# Redesigning a nanobody against an archaeal DUF424 protein

The target, a DUF424 domain-containing protein from unclassified Candidatus Micrarchaeota: MFCRVHERFEADGSVTRVAAVCDAKLLGKKFESGGRVLDLKVHRSFYEGKRASAKEVLELLGGCKSANLVGEKAVACGKKAFGRAPSYKIKGVPVLLVFKA

The starting nanobody: QWQLVESGGGLVQAGGSLRLSCTASGFTLSTYHMGWYRQTAGNEREWVAFIANDGGTDYADSVKGRFTISRDNAKNTVYLQMNSLKPEDTAVYYCATYRLPSGSGGEFGFYWGQGTPVTVSS

Predicted starting complex, target first:
Amino acid sequence: MFCRVHERFEADGSVTRVAAVCDAKLLGKKFESGGRVLDLKVHRSFYEGKRASAKEVLELLGGCKSANLVGEKAVACGKKAFGRAPSYKIKGVPVLLVFKA
Amino acid sequence: QWQLVESGGGLVQAGGSLRLSCTASGFTLSTYHMGWYRQTAGNEREWVAFIANDGGTDYADSVKGRFTISRDNAKNTVYLQMNSLKPEDTAVYYCATYRLPSGSGGEFGFYWGQGTPVTVSS
């Protein structure tokens, strides 16, 4: 998998860490179905930081309140770390969107 | 400037119904994934419902079959129809948008409304 951490500055002066995680084989691809678009070519830089194992991803997710996870391996890590969160699929590719406040 | 404004909360008896509204300004709601969250005092916000941009819906197990998320693009509004309400549904309800960054962008994240309180009496 590839992962990258983004920092978002909140209005109250706090910082929210957001994990972007994607299965490596999906980067550079685009998926469209039924009005949904998952464009991992345009958004490649959002996910592509360092290569990471599932163990490394789970450690990363423990320090984050939010995550955007794409692909079966990435989503499995997200479900283990956060439990239930909004999800959808496009062309068989699962996406998990996590926000904790 | 992006804003989300929730409305439709109030006091209702157990078994009753409410419809929450969330109106967006500064952006076209139909191009984004939208969701509803709820929060009780001293707890983190709990995800309730999700609607993909022109796509499917998903629900938390605790509300599945009782709550329905929907969208009216002409009014730039998302709704949460809450039926068979229980005292456990008492919370402040927030709508949110799920935004992906553009390329080099700083616009990633979740944008929240101010919330609308819902109280379900037994």

The site has a hydrophobic core, including target Val18, Phe46, Leu97 and Phe99, which the nanobody covers with CDR3. Nearby, CDR2 and framework aromatics rest on target Pro86, while framework acids pair with target Arg84 and Lys100.

Numbering runs sequentially along each chain, without an antibody scheme. All structures and binding effects here are computed, not measured.

## Pro101Leu and Phe108Gly

Pro101Leu with Phe108Gly, both in CDR3, is predicted to bind worse than the start. Both original residues lean on target Phe46, and Phe108 also covers target Val18. The variant has no reliable pose, so lost packing is only a plausible cause.

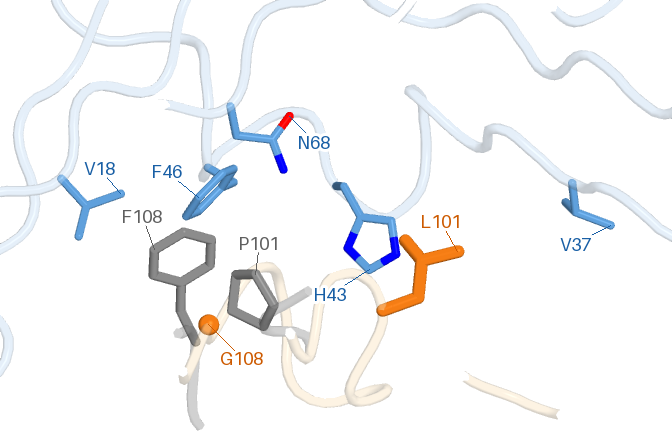
Pro101Leu and Phe108Gly overlaid on the earlier pose, with old side chains gray, new ones orange and target residues, including Val18 and Phe46, blue. Only one of the repeated predictions is pictured each time, with dashes for its possible hydrogen bonds; the description keeps to bonds found in a majority of the models.

## Gly56Asp

Gly56Asp in CDR2 leaves predicted affinity about unchanged and is not kept. Glycine grazes target Arg36, whereas aspartate packs against it and forms a salt bridge. Losses elsewhere may offset this: binder Phe50 leaves target Tyr88, and binder Lys64 nears the like-charged target Arg84.

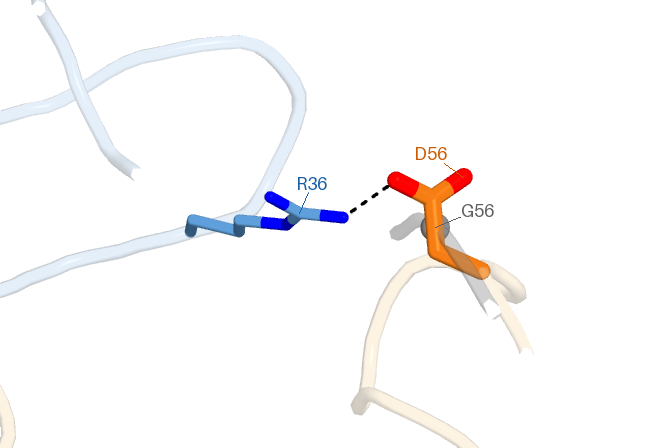
Gly56Asp beside target Arg36.

## Tyr98Arg and Leu100Asn

The CDR3 pair Tyr98Arg and Leu100Asn comes out behind in the prediction. Tyr98 originally rests on target Leu97, while Leu100 only brushes the target. No dependable pose emerges, but charge may suit this greasy spot poorly.

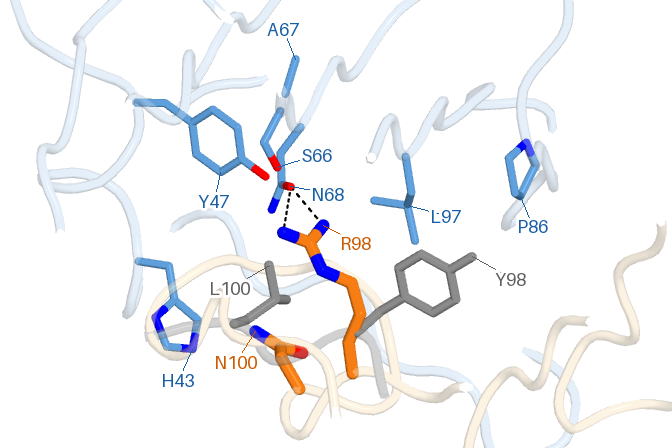
Tyr98Arg and Leu100Asn near target His43, Asn68 and Leu97.

## Tyr98Val

Tyr98Val alone is predicted to be damaging, and its pose is uncertain. Valine is hydrophobic but perhaps too short to reach target Leu97 as the ring does.

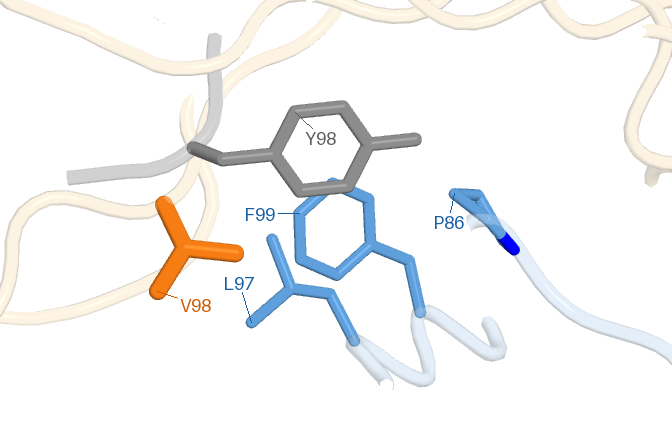
Tyr98Val with target Pro86, Leu97 and Phe99.

## Gly56Tyr and Tyr98Trp

Gly56Tyr with Tyr98Trp is predicted to bind better and becomes the running best. Tryptophan keeps the contact with target Leu97 and extends to target Asn68. Position 56 merely trades a glancing touch on target Arg36 for one on Ser87. The broader ring at 98 is a plausible contributor, though neither replacement is isolated.

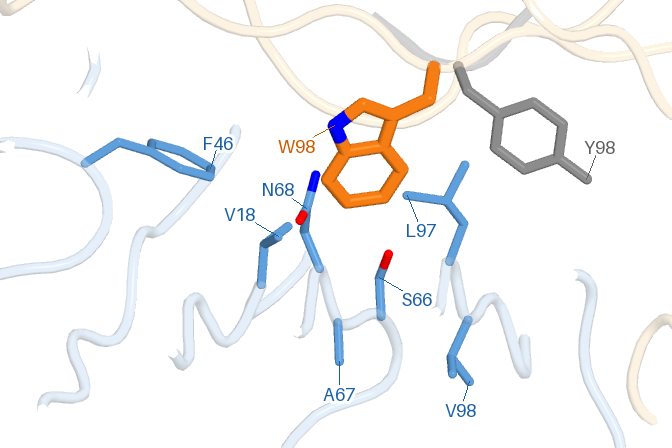
Tyr98Trp among target Phe46, Asn68 and Leu97.

## Asp58Asn and Phe110Pro

Predicted affinity is lower with Asp58Asn and Phe110Pro. In CDR2, Asp58 has no stable partner, and asparagine only skims target Ser87. In CDR3, proline keeps the backbone hydrogen bond to target Arg8 and packing on Phe99, but exchanges target Leu97 and Val98 for Ser66. Either replacement could be responsible.

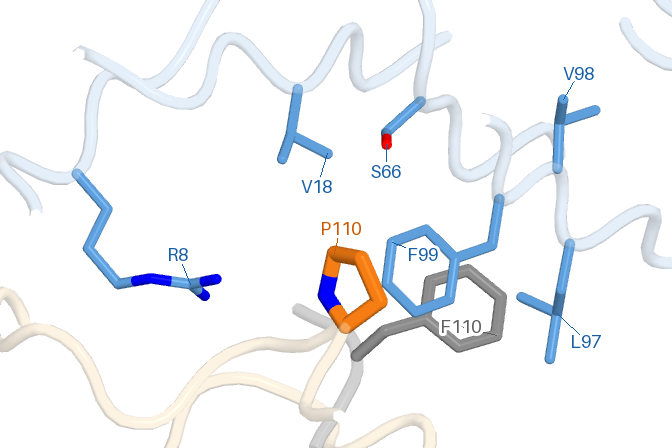
Phe110Pro near target Arg8, Ser66 and Phe99.

## Asp58Asn and Phe108Leu

Combining Asp58Asn with Phe108Leu puts the variant far behind in the prediction. In the running best, Phe108 nestles among target His6, Arg8, Val18 and Phe46. Leucine may fill that space less well, but there is no trustworthy pose to check.

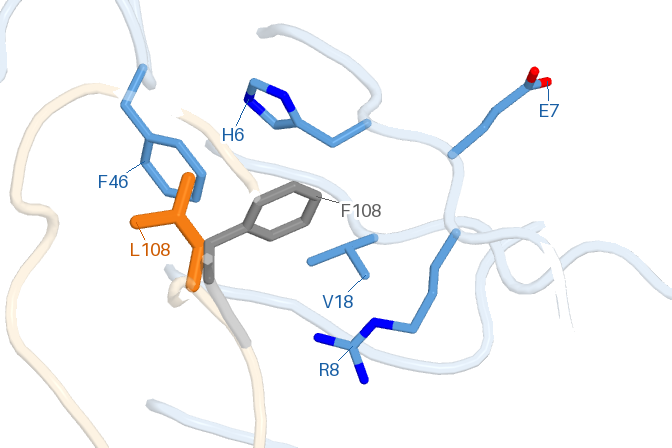
Phe108Leu beside target His6, Val18 and Phe46.

## Trp98Tyr and Phe110Asn

Trp98Tyr with Phe110Asn is predicted to be tolerated, about level with the running best, which stays. Tyrosine keeps target Leu97 but loses Asn68. Asparagine retains only target Phe99, giving up Leu97, Val98 and the backbone bond to Arg8. New packing of binder Tyr37 on target Phe99 may compensate.

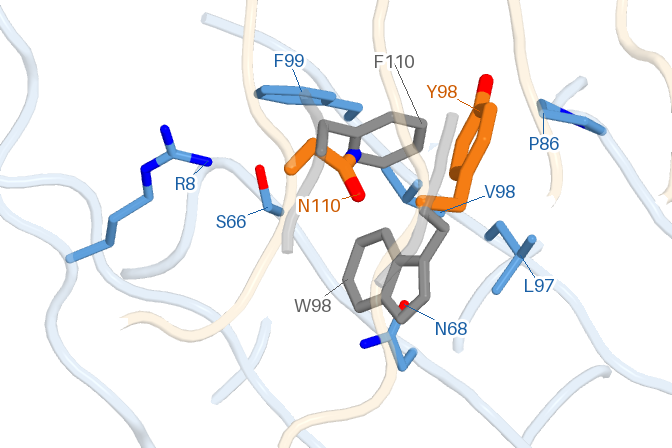
Trp98Tyr and Phe110Asn with target Asn68, Leu97 and Phe99.

## Asn53Glu and Leu100Ser

Together, Asn53Glu and Leu100Ser are predicted to bind worse. Asn53 in CDR2 hydrogen-bonds to the backbone of target Gly35 and lies against Arg36, while Leu100 now covers target His43 and Phe46. Glutamate lacks the amide donor and serine offers little nonpolar surface, so either could hurt, though the pose is unresolved.

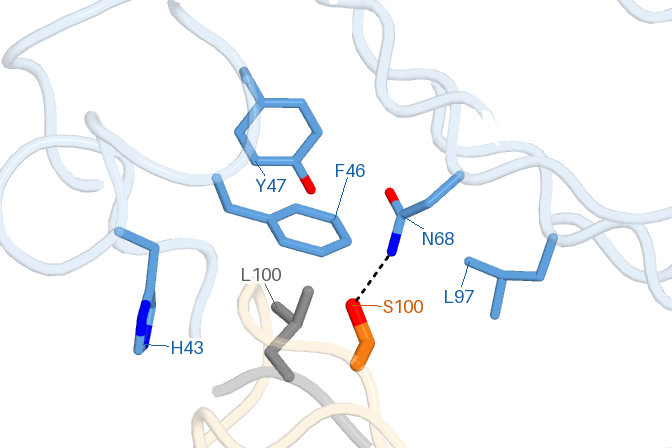
Leu100Ser near target His43, Phe46 and Tyr47.

## Trp98Lys and Phe108Leu

Trp98Lys plus Phe108Leu lowers predicted affinity and yields no convincing pose. The rings facing target Leu97 and Phe46 both disappear. Lysine, like arginine earlier, may be costly to bury at 98.

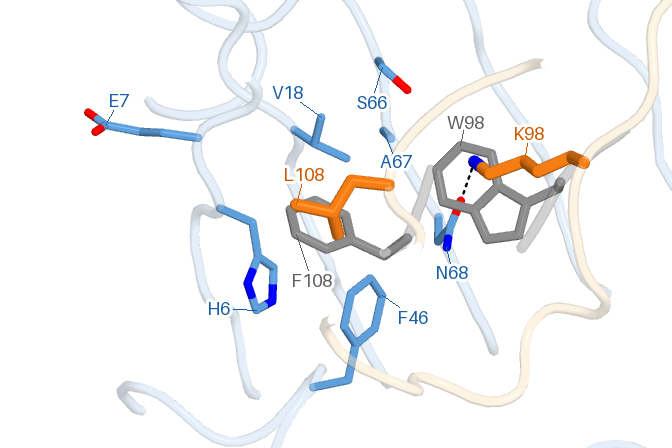
Trp98Lys and Phe108Leu among target Val18, Phe46 and Asn68.

## Phe108Leu

By itself, Phe108Leu comes out behind in the prediction. Leucine still reaches target Val18 and Phe46, but packing on target His6 and Arg8 goes, along with a backbone bond to Arg8. In this version of the loop, it seems to cover too little.

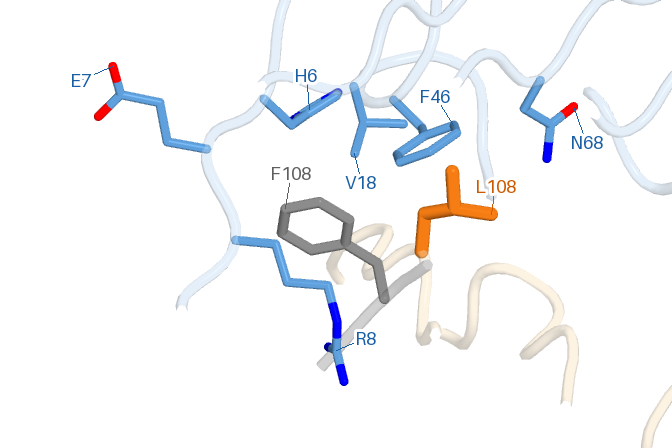
Phe108Leu with target His6, Arg8, Val18 and Phe46.

## Phe108Gly

Phe108Gly is predicted to be damaging. All the ring's packing vanishes, leaving a faint touch on target Arg8, which suggests that this patch needs a side chain over it.

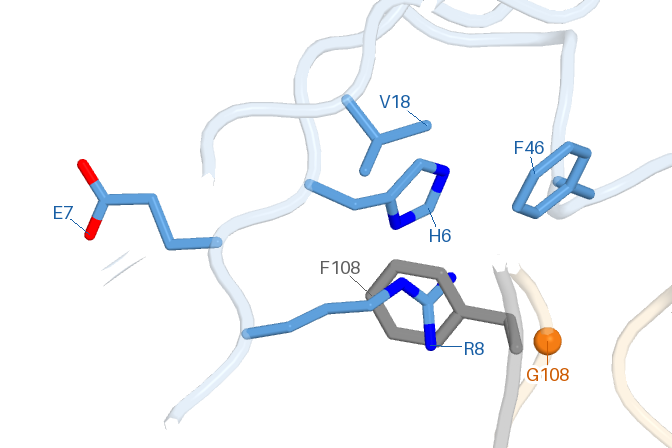
Phe108Gly facing target Arg8, Val18 and Phe46.

## Asp58Asn

On its own, Asp58Asn is predicted to bind worse, and the variant cannot be placed reliably. Asp58 has no lasting target contact here, so the contacts do not explain the result.

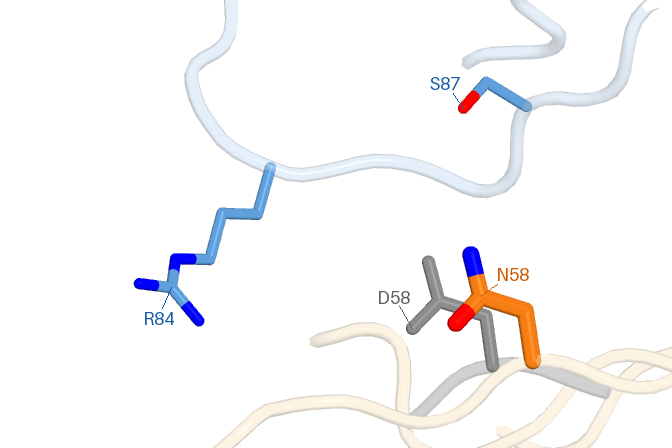
Asp58Asn near target Arg84 and Ser87.

## Phe108Leu and Phe110Pro

Phe108Leu with Phe110Pro comes out far ahead in the prediction and becomes the running best. Leucine holds target His6, Val18 and Phe46 but lets go of Arg8. Proline keeps target Phe99 and the backbone bond to Arg8, shedding Leu97 and Val98.

Elsewhere, new backbone hydrogen bonds join binder Glu107 to target Asn68 and binder Arg45 to target Ala101, although binder Pro101 leaves target Phe46 and binder Lys64 approaches target Arg84. Proline restricts the backbone and may set the loop in a shape that suits leucine. It is never tried alone, so the credit belongs to the pair.

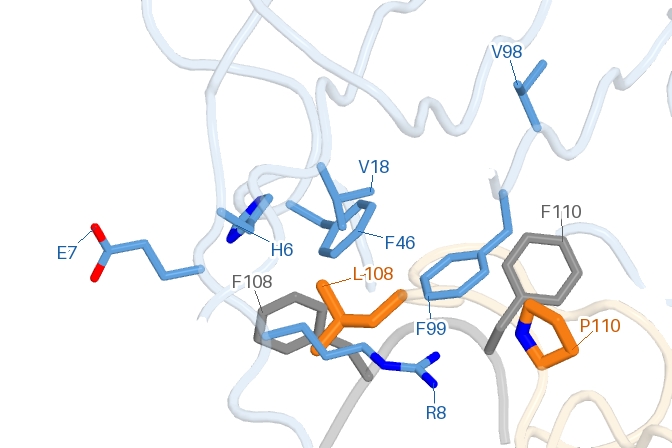
Phe108Leu and Phe110Pro with target His6, Arg8, Phe46 and Phe99.

## Asp58Asn alongside Leu108 and Pro110

Added to this new running best, Asp58Asn is predicted to be advantageous and is carried forward. Aspartate here forms a salt bridge with target Arg84; asparagine instead hydrogen-bonds to target Ser87 and the backbone of Ala85. Its amide can donate hydrogen bonds, which a carboxylate cannot. Since the same replacement fell behind earlier, the benefit probably depends on how the altered CDR3 seats the nanobody.

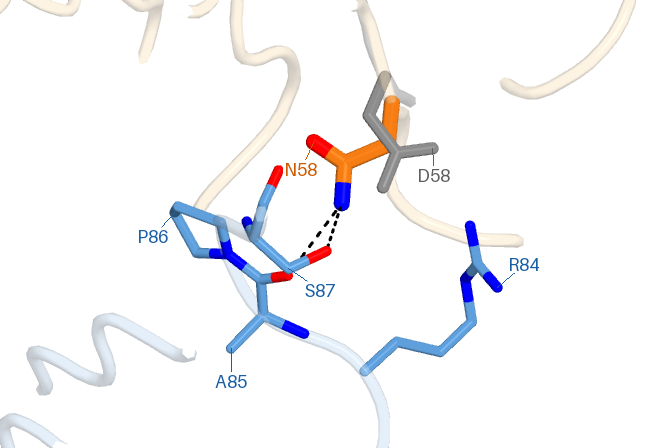
Asp58Asn beside target Arg84, Ala85 and Ser87.

## Gly105Leu and Leu108Tyr

With Gly105Leu and Leu108Tyr, predicted affinity is far lower. The Gly105 backbone bonds to target His43, and Leu108 now fits among target His6, Arg8, Val18 and Phe46. Extra bulk could distort the loop or crowd that patch, but no credible pose distinguishes these explanations.

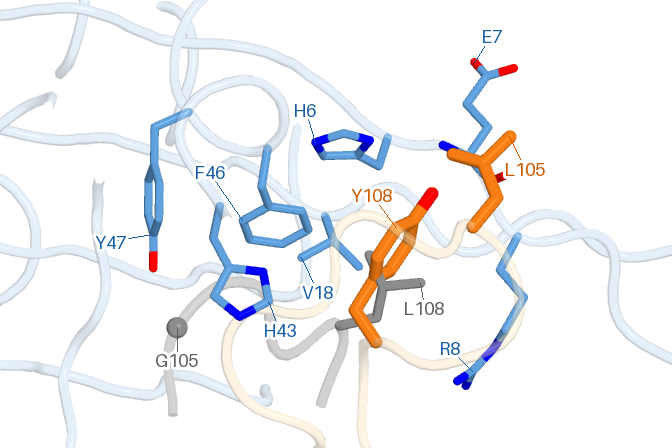
Gly105Leu and Leu108Tyr near target Val18, His43 and Phe46.

## Gly103Leu and Gly106Tyr

The CDR3 replacements Gly103Leu and Gly106Tyr come out behind in the prediction. Position 103 finds no steady partner either way. Gly106 makes a backbone bond to target Tyr47, whereas tyrosine only grazes target Leu38, Tyr47 and Asn68. Binder Glu107 also loses a hydrogen bond to target Asn68, and binder Asn53 leaves target Arg36, suggesting a disturbed fit.

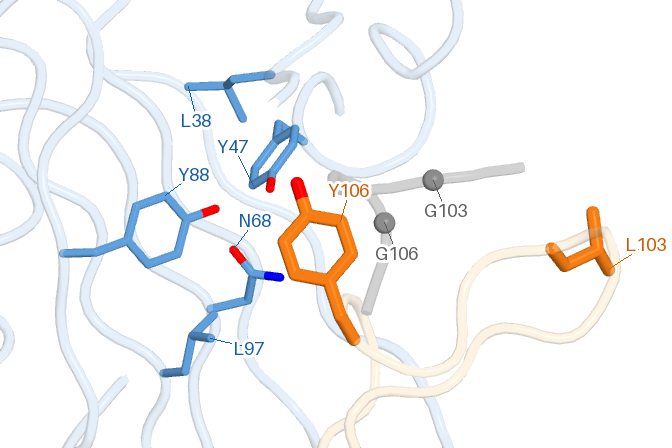
Gly103Leu and Gly106Tyr near target Leu38, Tyr47 and Asn68, with the old binder overlaid on the new pose.

## The final design

The overall best carries Gly56Tyr, Asp58Asn, Tyr98Trp, Phe108Leu and Phe110Pro. It is predicted to bind far better than the start, with a confidently modelled interface.

Its sequence: QWQLVESGGGLVQAGGSLRLSCTASGFTLSTYHMGWYRQTAGNEREWVAFIANDGYTNYADSVKGRFTISRDNAKNTVYLQMNSLKPEDTAVYYCATWRLPSGSGGELGPYWGQGTPVTVSS

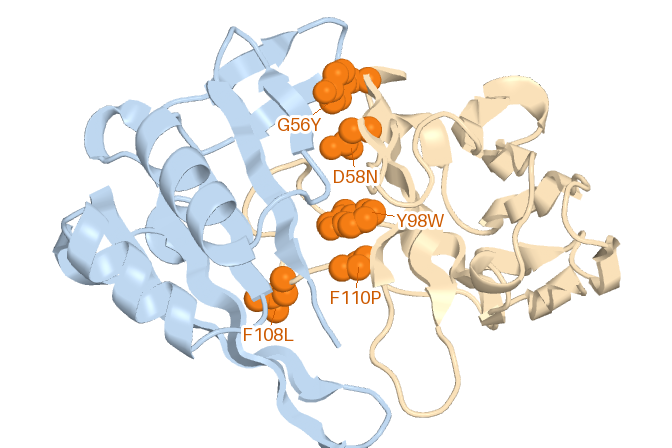
The final complex, with the target pale blue, the binder pale orange and side chains that differ from the start as orange spheres.

## What this target wants

The predictions favor an aromatic residue at binder position 98, over target Leu97, and a hydrophobic one at 108, against target Val18 and Phe46. Leucine is favored at 108 when paired with Pro110; beside Phe110, phenylalanine does better. With that pair in place, a neutral amide at 58 suits target Ala85 and Ser87. Binder Trp47, Phe50 and Trp112 supply further packing, though they are never varied.

The predictions also favor keeping the CDR3 glycines, with backbone bonds from 105 and 106 to target His43 and Tyr47. They argue against valine at 98 and glycine at 108. On the weaker evidence of paired replacements, they also discourage positive charge at 98, small polar residues at 100 and added bulk in the glycine-rich stretch.